User: A glutamine juts from a helix at this site on thiamine phosphate synthase from Stomatobaculum. How does this antibody Fv meet it?

Target: MDLSRVIIVSDRHLFDREADPEAAFLSYLERIATEHPRAVLLREKDMTEADYLALARRVRALLPSVPLILHSFPRAAKELPYAGLHLPLALLRQIKEEQPSLLEGCSSLGASVHAVDEAVRAVSFGASYLIAGNVYETTCKPGLAARGLPFLEAICQAVPVPVYAIGGITPERLPEVLAAGAAGACMRSALTHASRLL

Starting Fv: VH: QVQLVQSGAEVKKPGSSVKVSCKASGGTLSSRFLHWVRQAPGQGLEWIGRIIITNGIANYNQKFKGRATITADKSTSTAYMELSSLRSEDTAVYYCARWGAVSGPLGTYWGQGTLVTVSS VL: QIQLTQSPSSLSASVGDRVTITCSASSSVIAIYWYQQKPGKAPKAWIYYTDKLASGVPSRFSGSGSGTDYTLTISSLQPEDFATYYCQQFISRPFTFGGGTKVEIK

The predicted pose of the binder on its target:
């Protein structure tokens, strides 16, 4: 499988039923890295900053050839040279207005967006790429309506930066995501069956 | 500062094909999209299609699907639009355009236009 | 496909007049783009994302609107504003244009 246009979104809780959940999670990331993904987005929302940074250092050491993007922890990103930083739009706006030095030095700056006006604002705040979703329905966020390919295309048309689609993206759906103008996609649970890839 | 320079005017017979070129000068075709639009004499603007430069995928107005082919050659910074099975109603000025940019260094730029005349 | 209806199709006004051009979409759009075209020339980007002026566009031009109804306004018409103005949407393929509004200086 060619994952060169896929950002792997982490979720360590997908491995909670394994005998050693952390070891299973890290083993999964290591196997996925052999497929040369565009990046790993370390999205672990329920960690303290200290625990998150410790995990990020381990993932960086494990995957030296895959770009690593930190999510929601700008101070942790300052501690990990050449990591990218991905932020919710509200946090990106707040930091840009109040403490813009926290955004300096990251290899890339991304934002999550859900509408064209959000995409335009994210770029004005300095985002160098965007993640737009949800494109398809997913079971991971019950009650969140799919926005569809026309939504994705509208965002891709409105901004000059790469846009990655998220929400229900599978390898089968990737071609139509690319045809809408996206640079690629994010996948979280679609690749947990890594034994079928290797 | 990017300019889009198009190939010269053409006179074609019905049933033939035309291939219009669009070259980016002063830069590259590294922008994400290039669009093709036409304007018949005395008429408004009509979108033909676009190419996504980074992956080579083209999308077309259904009106032109099967007759229009949009391609790009990154090595020469040139995009092409070919229209086959020409009819007299295809007489128009054909423009390439770089759209989708919000304000910033990329902007929105149009080529100078290429007149294609289809006559018997 | 989304149809854009511009009104009026043409107008004639005096230097200094306030001019308003409307663009009505057949279904809700997120934003409208405006182009100015002079005879024999390619269109020029004029207003992007509803209300933002392209580089070099005089401040007498403004754009507004939401949903299905959008406007371009010239606060004090000048001789160089003689042109045809087109609106466009980027929400759904095919990316359609309005029919144009020709502005003539009286």
């Amino acid at each position: 499988m060619d994952l060169s246009r896929v950002i792997i979104v982490s979720d360590r809780h997908l491995f909670d039923r394994e005998a050693d959940p952390e070891a299973a999670f890290l083993s999964y990331l290591e196997r996925i890295a052999t497929e040369h993904p565009r990046a790993v987005l370390l999205r672990e929302k329920d960690m303290t900053e200290a625990d998150y940074l410790a995990l990020a250092r381990r993932v960086r050491a494990l995957l030296p050839s895959v770009p690593l993007i930190l999510h929601s922890f700008p101070r942790a990103a300052k501690e990990l040279p050449y990591a990218g930083l991905h932020l919710p739009l509200a946090l990106l706006r707040q930091i840009k207005e109040e403490q813009p030095s926290l955004l300096e030095g990251c290899s890339s700056l991304g934002a999550s967006v859900h509408a064209v006006d959000e995409a335009v604002r994210a770029v004005s705040f300095g985002a160098s790429y965007l993640i737009a979703g949800n494109v398809y329905e997913t079971t991971c966020k019950p009650g969140l309506a799919a926005r569809g390919l026309p939504f994705l295309e509208a965002i891709c048309q409105a901004v000059p930066v790469p846009v990655y689609a998220i929400g229900g993206i599978t390898p089968e759906r990737l071609p139509e995501v690319l045809a809408a103008g996206a640079a690629g996609a994010c996948m979280r649970s679609a690749l947990t069956h890594a034994s079928r890839l290797l | 500062q990017v300019q889009l320079v198009q190939s010269g005017a053409e006179v074609k017979k019905p049933g033939s094909s035309v291939k219009v070129s669009c070259k980016a000068s002063g830069g590259t075709l590294s922008s994400r999209f290039l669009h093709w639009v036409r304007q018949a004499p005395g008429q408004g603007l009509e979108w033909i299609g676009r190419i996504i430069i980074t992956n080579g995928i083209a999308n077309y107005n259904q009106k032109f699907k099967g007759r229009a082919t949009i391609t790009a050659d990154k090595s020469t910074s040139t995009a092409y639009m070919e229209l086959s099975s020409l009819r007299s109603e295809d007489t128009a000025v054909y423009y390439c355009a770089r759209w989708g940019a919000v304000s910033g260094p990329l902007g929105t730029y149009w080529g100078q236009g290429t007149l294609v005349t289809v006559s018997s | 496909q989304i149809q854009l209806t511009q009104s009026p199709s043409s107008l004639s006004a005096s230097v200094g007049d306030r001019v308003t051009i409307t663009c009505s979409a057949s279904s809700s759009v997120i934003a409208i783009y405006w182009y100015q075209q002079k005879p024999g020339k390619a269109p020029k980007a004029w207003i992007y994302y509803t209300d933002k002026l392209a580089s070099g566009v005089p401040s007498r031009f403004s754009g507004s609107g939401s949903g299905t109804d959008y406007t371009l306004t010239i606060s004090s018409l000048q001789p160089e504003d003689f042109a045809t103005y087109y609106c466009q949407q980027f929400i759904s393929r095919p990316f359609t244009f309005g029919g144009g509004t020709k502005v003539e200086i009286k």

Advisor: F90 and F95 of the light chain (LC) rest against that glutamine, target Q157. Nearby, R50 of the heavy chain (HC) and LC R93 form salt bridges with target E153. Numbering is sequential along each chain, and residues without HC or LC are the target's. All structures and binding changes here are computed predictions, not measurements.

User: What do HC L106P and LC R93I do?

Advisor: The variant comes out far behind the start in the prediction. HC L106 only grazes P160, whereas LC R93 pairs with E153, which uncharged isoleucine cannot do. That loss may matter, but the variant has no reliable placement to inspect.

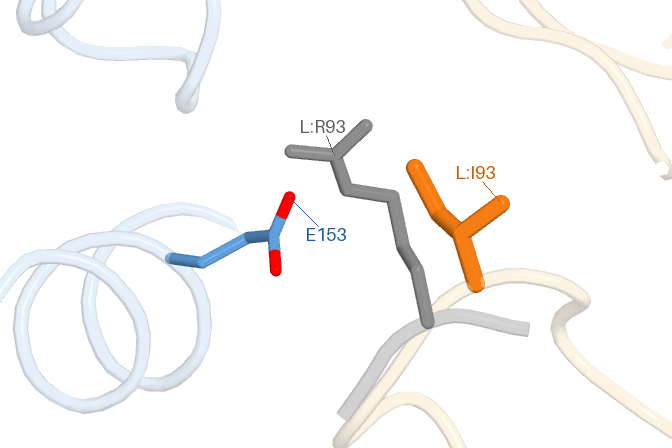
LC R93I beside target E153, with the old side chain gray, the new one orange and target residues blue. Each close-up shows one of several predicted models, with close polar atoms joined by dashes; the discussion ignores those that don't recur across predictions.

User: And HC A101L with LC Y49D?

Advisor: Far behind too, with no dependable docking. HC A101 brushes Q157 and A158, while LC Y49 covers V116 and V120 and hydrogen-bonds to the D117 backbone. Aspartate probably suits those valines poorly, though the leucine could contribute.

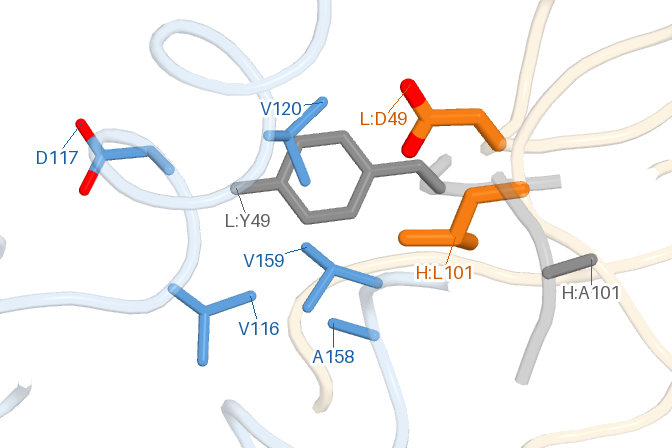
HC A101L and LC Y49D near target V116, V120 and A158.

User: What about HC R50S and HC I52V?

Advisor: The prediction puts them far behind and leaves the complex uncertain. Serine cannot reproduce HC R50's salt bridge to E153 and is unlikely to reach the A179 backbone. Valine shortens the side chain lying against A179 and G181.

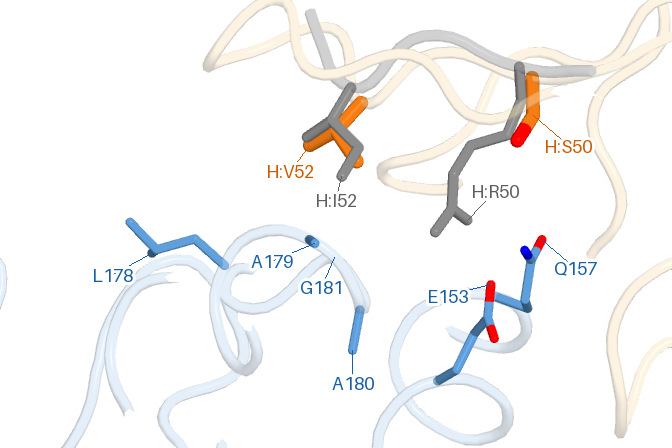
HC R50S and HC I52V near target E153, A179 and G181.

User: How do LC A31L, LC F90L and LC I91Y fare?

Advisor: They come out far ahead, making this the current lead. LC L31 reaches V116, which alanine misses, and LC L90 stays against Q157. Where isoleucine skims P150 and A154, LC Y91 settles on V116 and A154. LC Y49 also gains a hydrogen bond to the A158 backbone. Better burial of hydrophobic V116 is a plausible reason, though no edit is isolated.

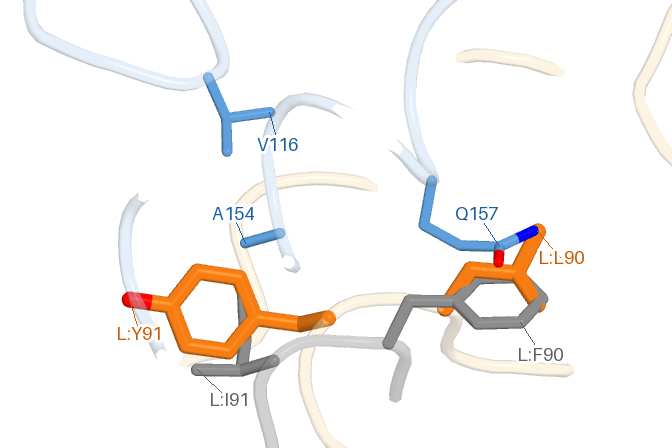
LC I91Y and LC F90L with target V116, A154 and Q157.

User: Suppose LC L31A and LC L90F follow?

Advisor: That falls far behind the current lead. Alanine lets go of V116, while phenylalanine still touches Q157. Hydrogen bonds from HC H35 to Q157 and LC Y49 to A158 disappear. LC Y91 alone apparently cannot sustain the gain.

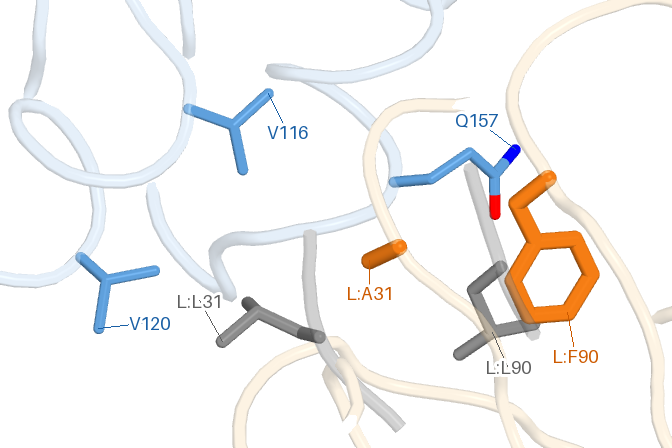
LC L90F and LC L31A with target V116, V120 and Q157.

User: What happens with HC R32P and HC W99A?

Advisor: This variant comes out behind. HC R32 hydrogen-bonds to the backbone of C156, V159 and V161, and HC W99 leans on Q157. Neither replacement holds a contact, consistent with proline lacking a hydrogen-bond donor and alanine lacking reach.

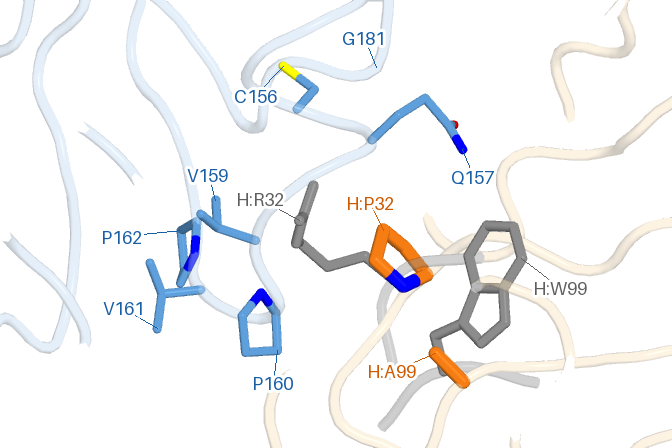
HC R32P and HC W99A near target C156, Q157, V159 and V161.

User: And HC A101M with LC L90Q?

Advisor: Ahead in the prediction, so both join the current lead. Methionine lies across A158 and P160, where alanine hardly reaches P160. LC Q90 keeps leucine's contact with Q157 and adds a hydrogen bond, as amides readily do with each other. Either edit could supply the gain.

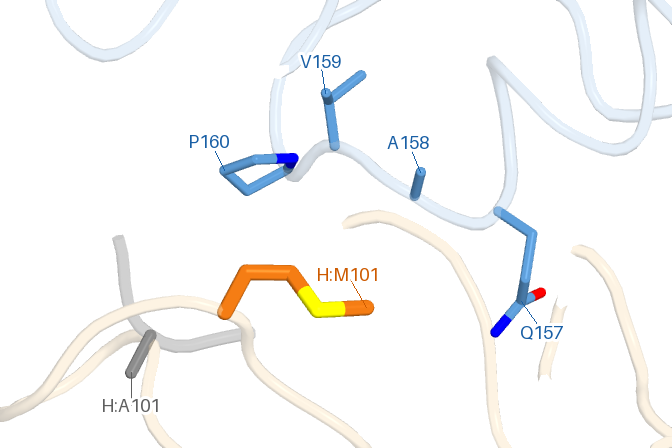
HC A101M near target A158 and P160, with the old binder overlaid on the new pose.

User: What of HC F33N, LC I30R and LC F95H?

Advisor: They land far behind, without a trustworthy pose. HC F33 covers C156, Q157 and G181, LC I30 meets V116, and LC F95 flanks Q157. Making them all more polar presumably sacrifices useful packing.

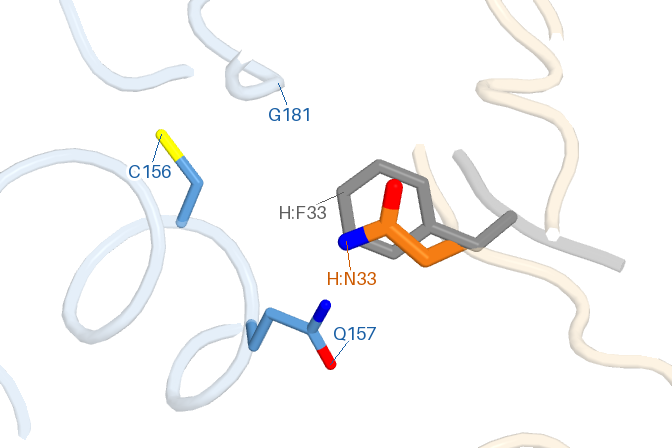
HC F33N with target C156, Q157 and G181.

User: How about HC M101V, LC L31A and LC Q90F?

Advisor: Together they come out far behind. Valine touches V159 and P160 but leaves A158, alanine loses V116, and phenylalanine meets Q157 without the hydrogen bond. Elsewhere, HC R50, HC T54 and LC Y49 lose hydrogen bonds. New contacts, including LC R93 to the A179 backbone, apparently do not compensate.

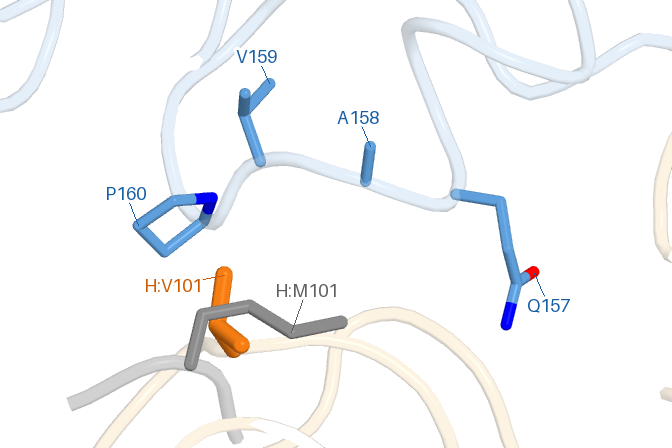
HC M101V beside target A158, V159 and P160.

User: What follows from HC R32K, LC I30N and LC L31D?

Advisor: The prediction places this behind. Lysine keeps arginine's backbone hydrogen bonds and asparagine still touches V116, but aspartate loses leucine's hold on that valine. Polarity beside V116 is the likelier problem, although lysine is not cleared.

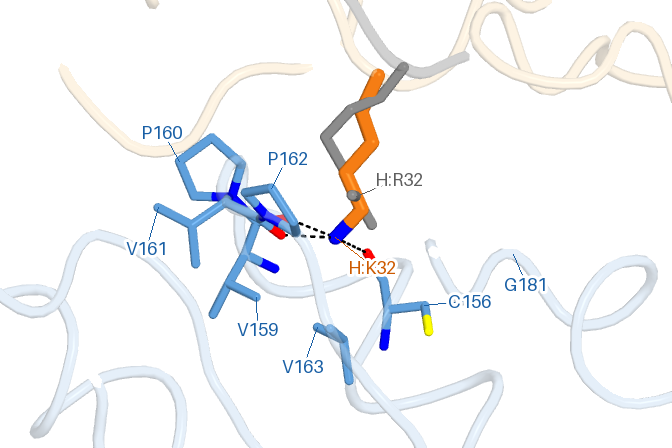
HC R32K with target C156, V159 and V161.

User: And HC R50Y, LC I30V and LC Y91W?

Advisor: Far behind, with no convincing docked arrangement. Tyrosine lacks the charge that HC R50 offers E153 and may miss its hydrogen bonds to Q157 and the A180 backbone. The LC edits shrink one neighbor of V116 and enlarge another, possibly spoiling the fit.

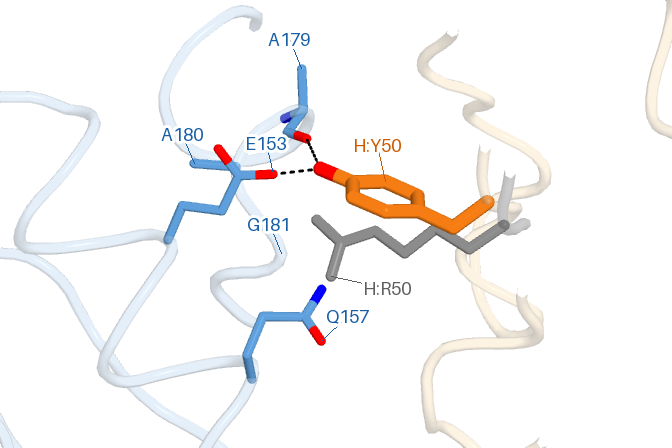
HC R50Y near target E153, Q157 and A180.

User: Where do HC F33L and LC R93N end up?

Advisor: They end up far behind, and their contacts cannot be read reliably. Leucine removes the flat ring over C156, Q157 and G181, and asparagine cannot form a salt bridge with E153. Either might be responsible.

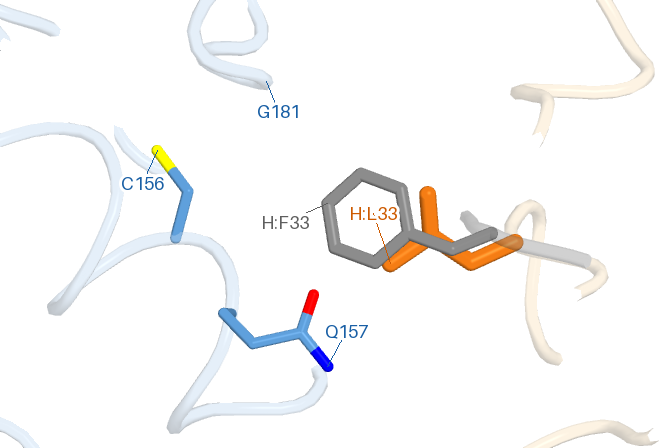
HC F33L near target C156, Q157 and G181, with the variant overlaid on the earlier pose.

User: What about LC Y33L, LC Y49F and LC Q90G?

Advisor: This set comes out far behind. Leucine loses LC Y33's faint touch on A158. Phenylalanine stays on V120 but, lacking the hydroxyl, drops the bond to the A158 backbone. Glycine nearly abandons Q157. HC M101 also leaves P160 and LC Y91 leaves V116, suggesting wider loosening.

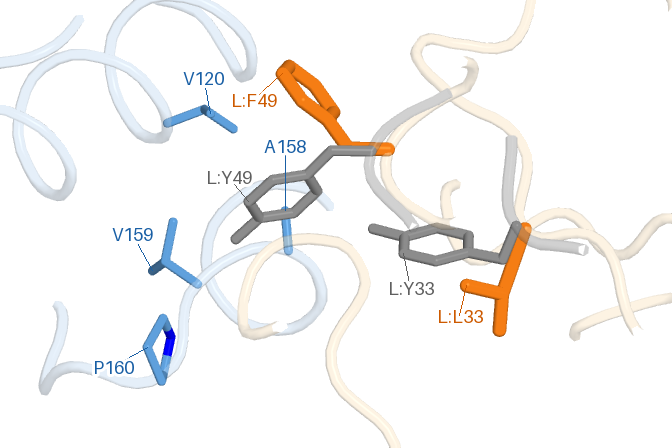
LC Y49F and LC Y33L near target V120 and A158.

User: And HC V102T, HC G104E and HC T108L?

Advisor: About level in the prediction, so the current lead stays. None of the replaced residues holds a steady contact, and of the new ones only threonine does, at P160. HC L106 also gains P160, while HC M101 loses A158 and P160, perhaps an even trade.

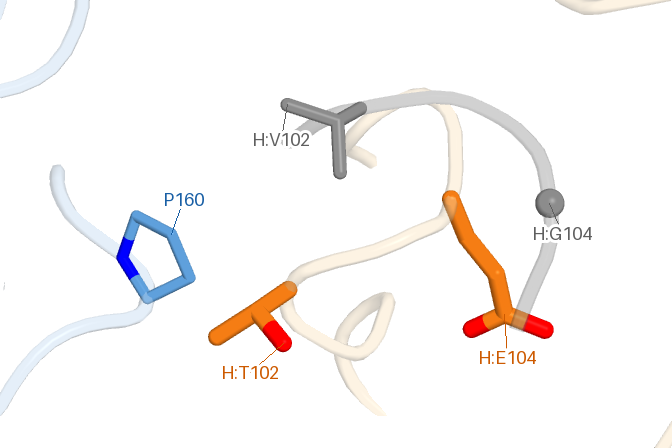
HC V102T and HC G104E near target P160, with the old binder overlaid on the new pose.

User: How do HC R50K and LC Y91F compare?

Advisor: They come out behind. Lysine keeps the bonds to E153 and Q157 but misses the A180 backbone, while phenylalanine preserves the packing on V116 and A154. Arginine's branched tip may bridge more partners, though the lost tyrosine hydroxyl could also count.

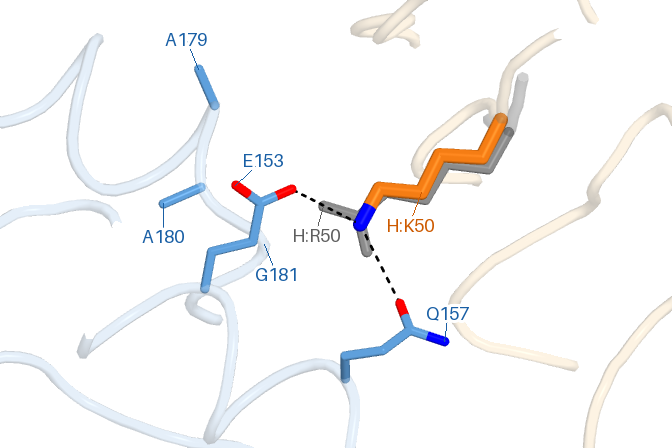
HC R50K with target E153, Q157 and A180.

User: What does HC R32P do alongside LC Y33H?

Advisor: The pair falls far behind in the prediction. Proline again forfeits the backbone bonds to C156, V159 and V161, and histidine loses a marginal contact with A158. HC S30 gains a bond to the P160 backbone, but HC N59 releases A179 and HC M101 releases A158. Both variants with this proline trail, which implicates it without isolating it.

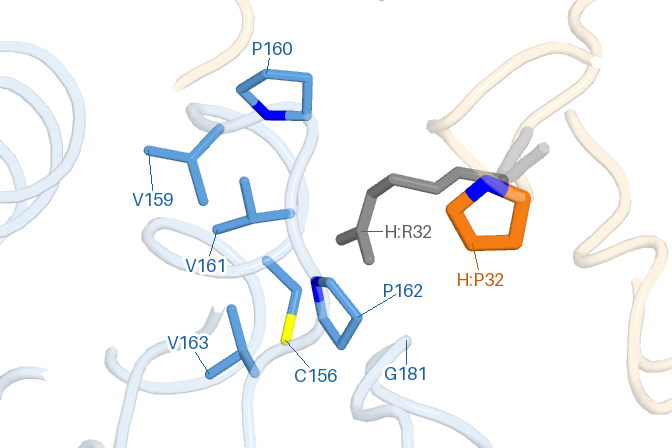
HC R32P beside target C156, V159 and V161.

User: Which design is best overall, and what does this target want?

Advisor: The current lead, carrying HC A101M, LC A31L, LC F90Q and LC I91Y, comes out far ahead of the start, with a confidently predicted interface.

Final Fv: VH: QVQLVQSGAEVKKPGSSVKVSCKASGGTLSSRFLHWVRQAPGQGLEWIGRIIITNGIANYNQKFKGRATITADKSTSTAYMELSSLRSEDTAVYYCARWGMVSGPLGTYWGQGTLVTVSS VL: QIQLTQSPSSLSASVGDRVTITCSASSSVILIYWYQQKPGKAPKAWIYYTDKLASGVPSRFSGSGSGTDYTLTISSLQPEDFATYYCQQQYSRPFTFGGGTKVEIK

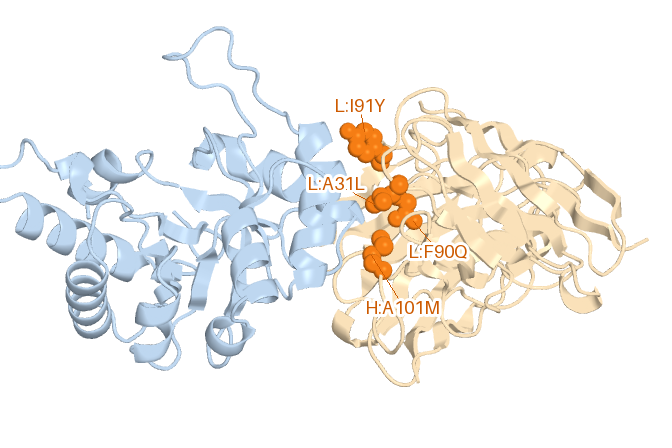
The whole final complex, target pale blue and binder pale orange, with side chains that differ from the start as orange spheres.

Advisor: The predictions favor hydrophobic cover for V116 from LC I30, LC L31 and LC Y91, and a tyrosine, LC Y49, spanning V120 and the A158 backbone. Around Q157 they favor an amide partner, LC Q90, with the rings of HC F33 and LC F95. Arginines suit E153 (HC R50 and LC R93) and the exposed backbone from C156 to V161 (HC R32). HC M101 adds flexible packing at P160, while HC I52 and HC I57 cover A179.

They disfavor charge beside the valines, loss of the salt bridges or aromatic rings, and proline in place of HC R32. Because every variant combines edits, each single-position preference remains an inference.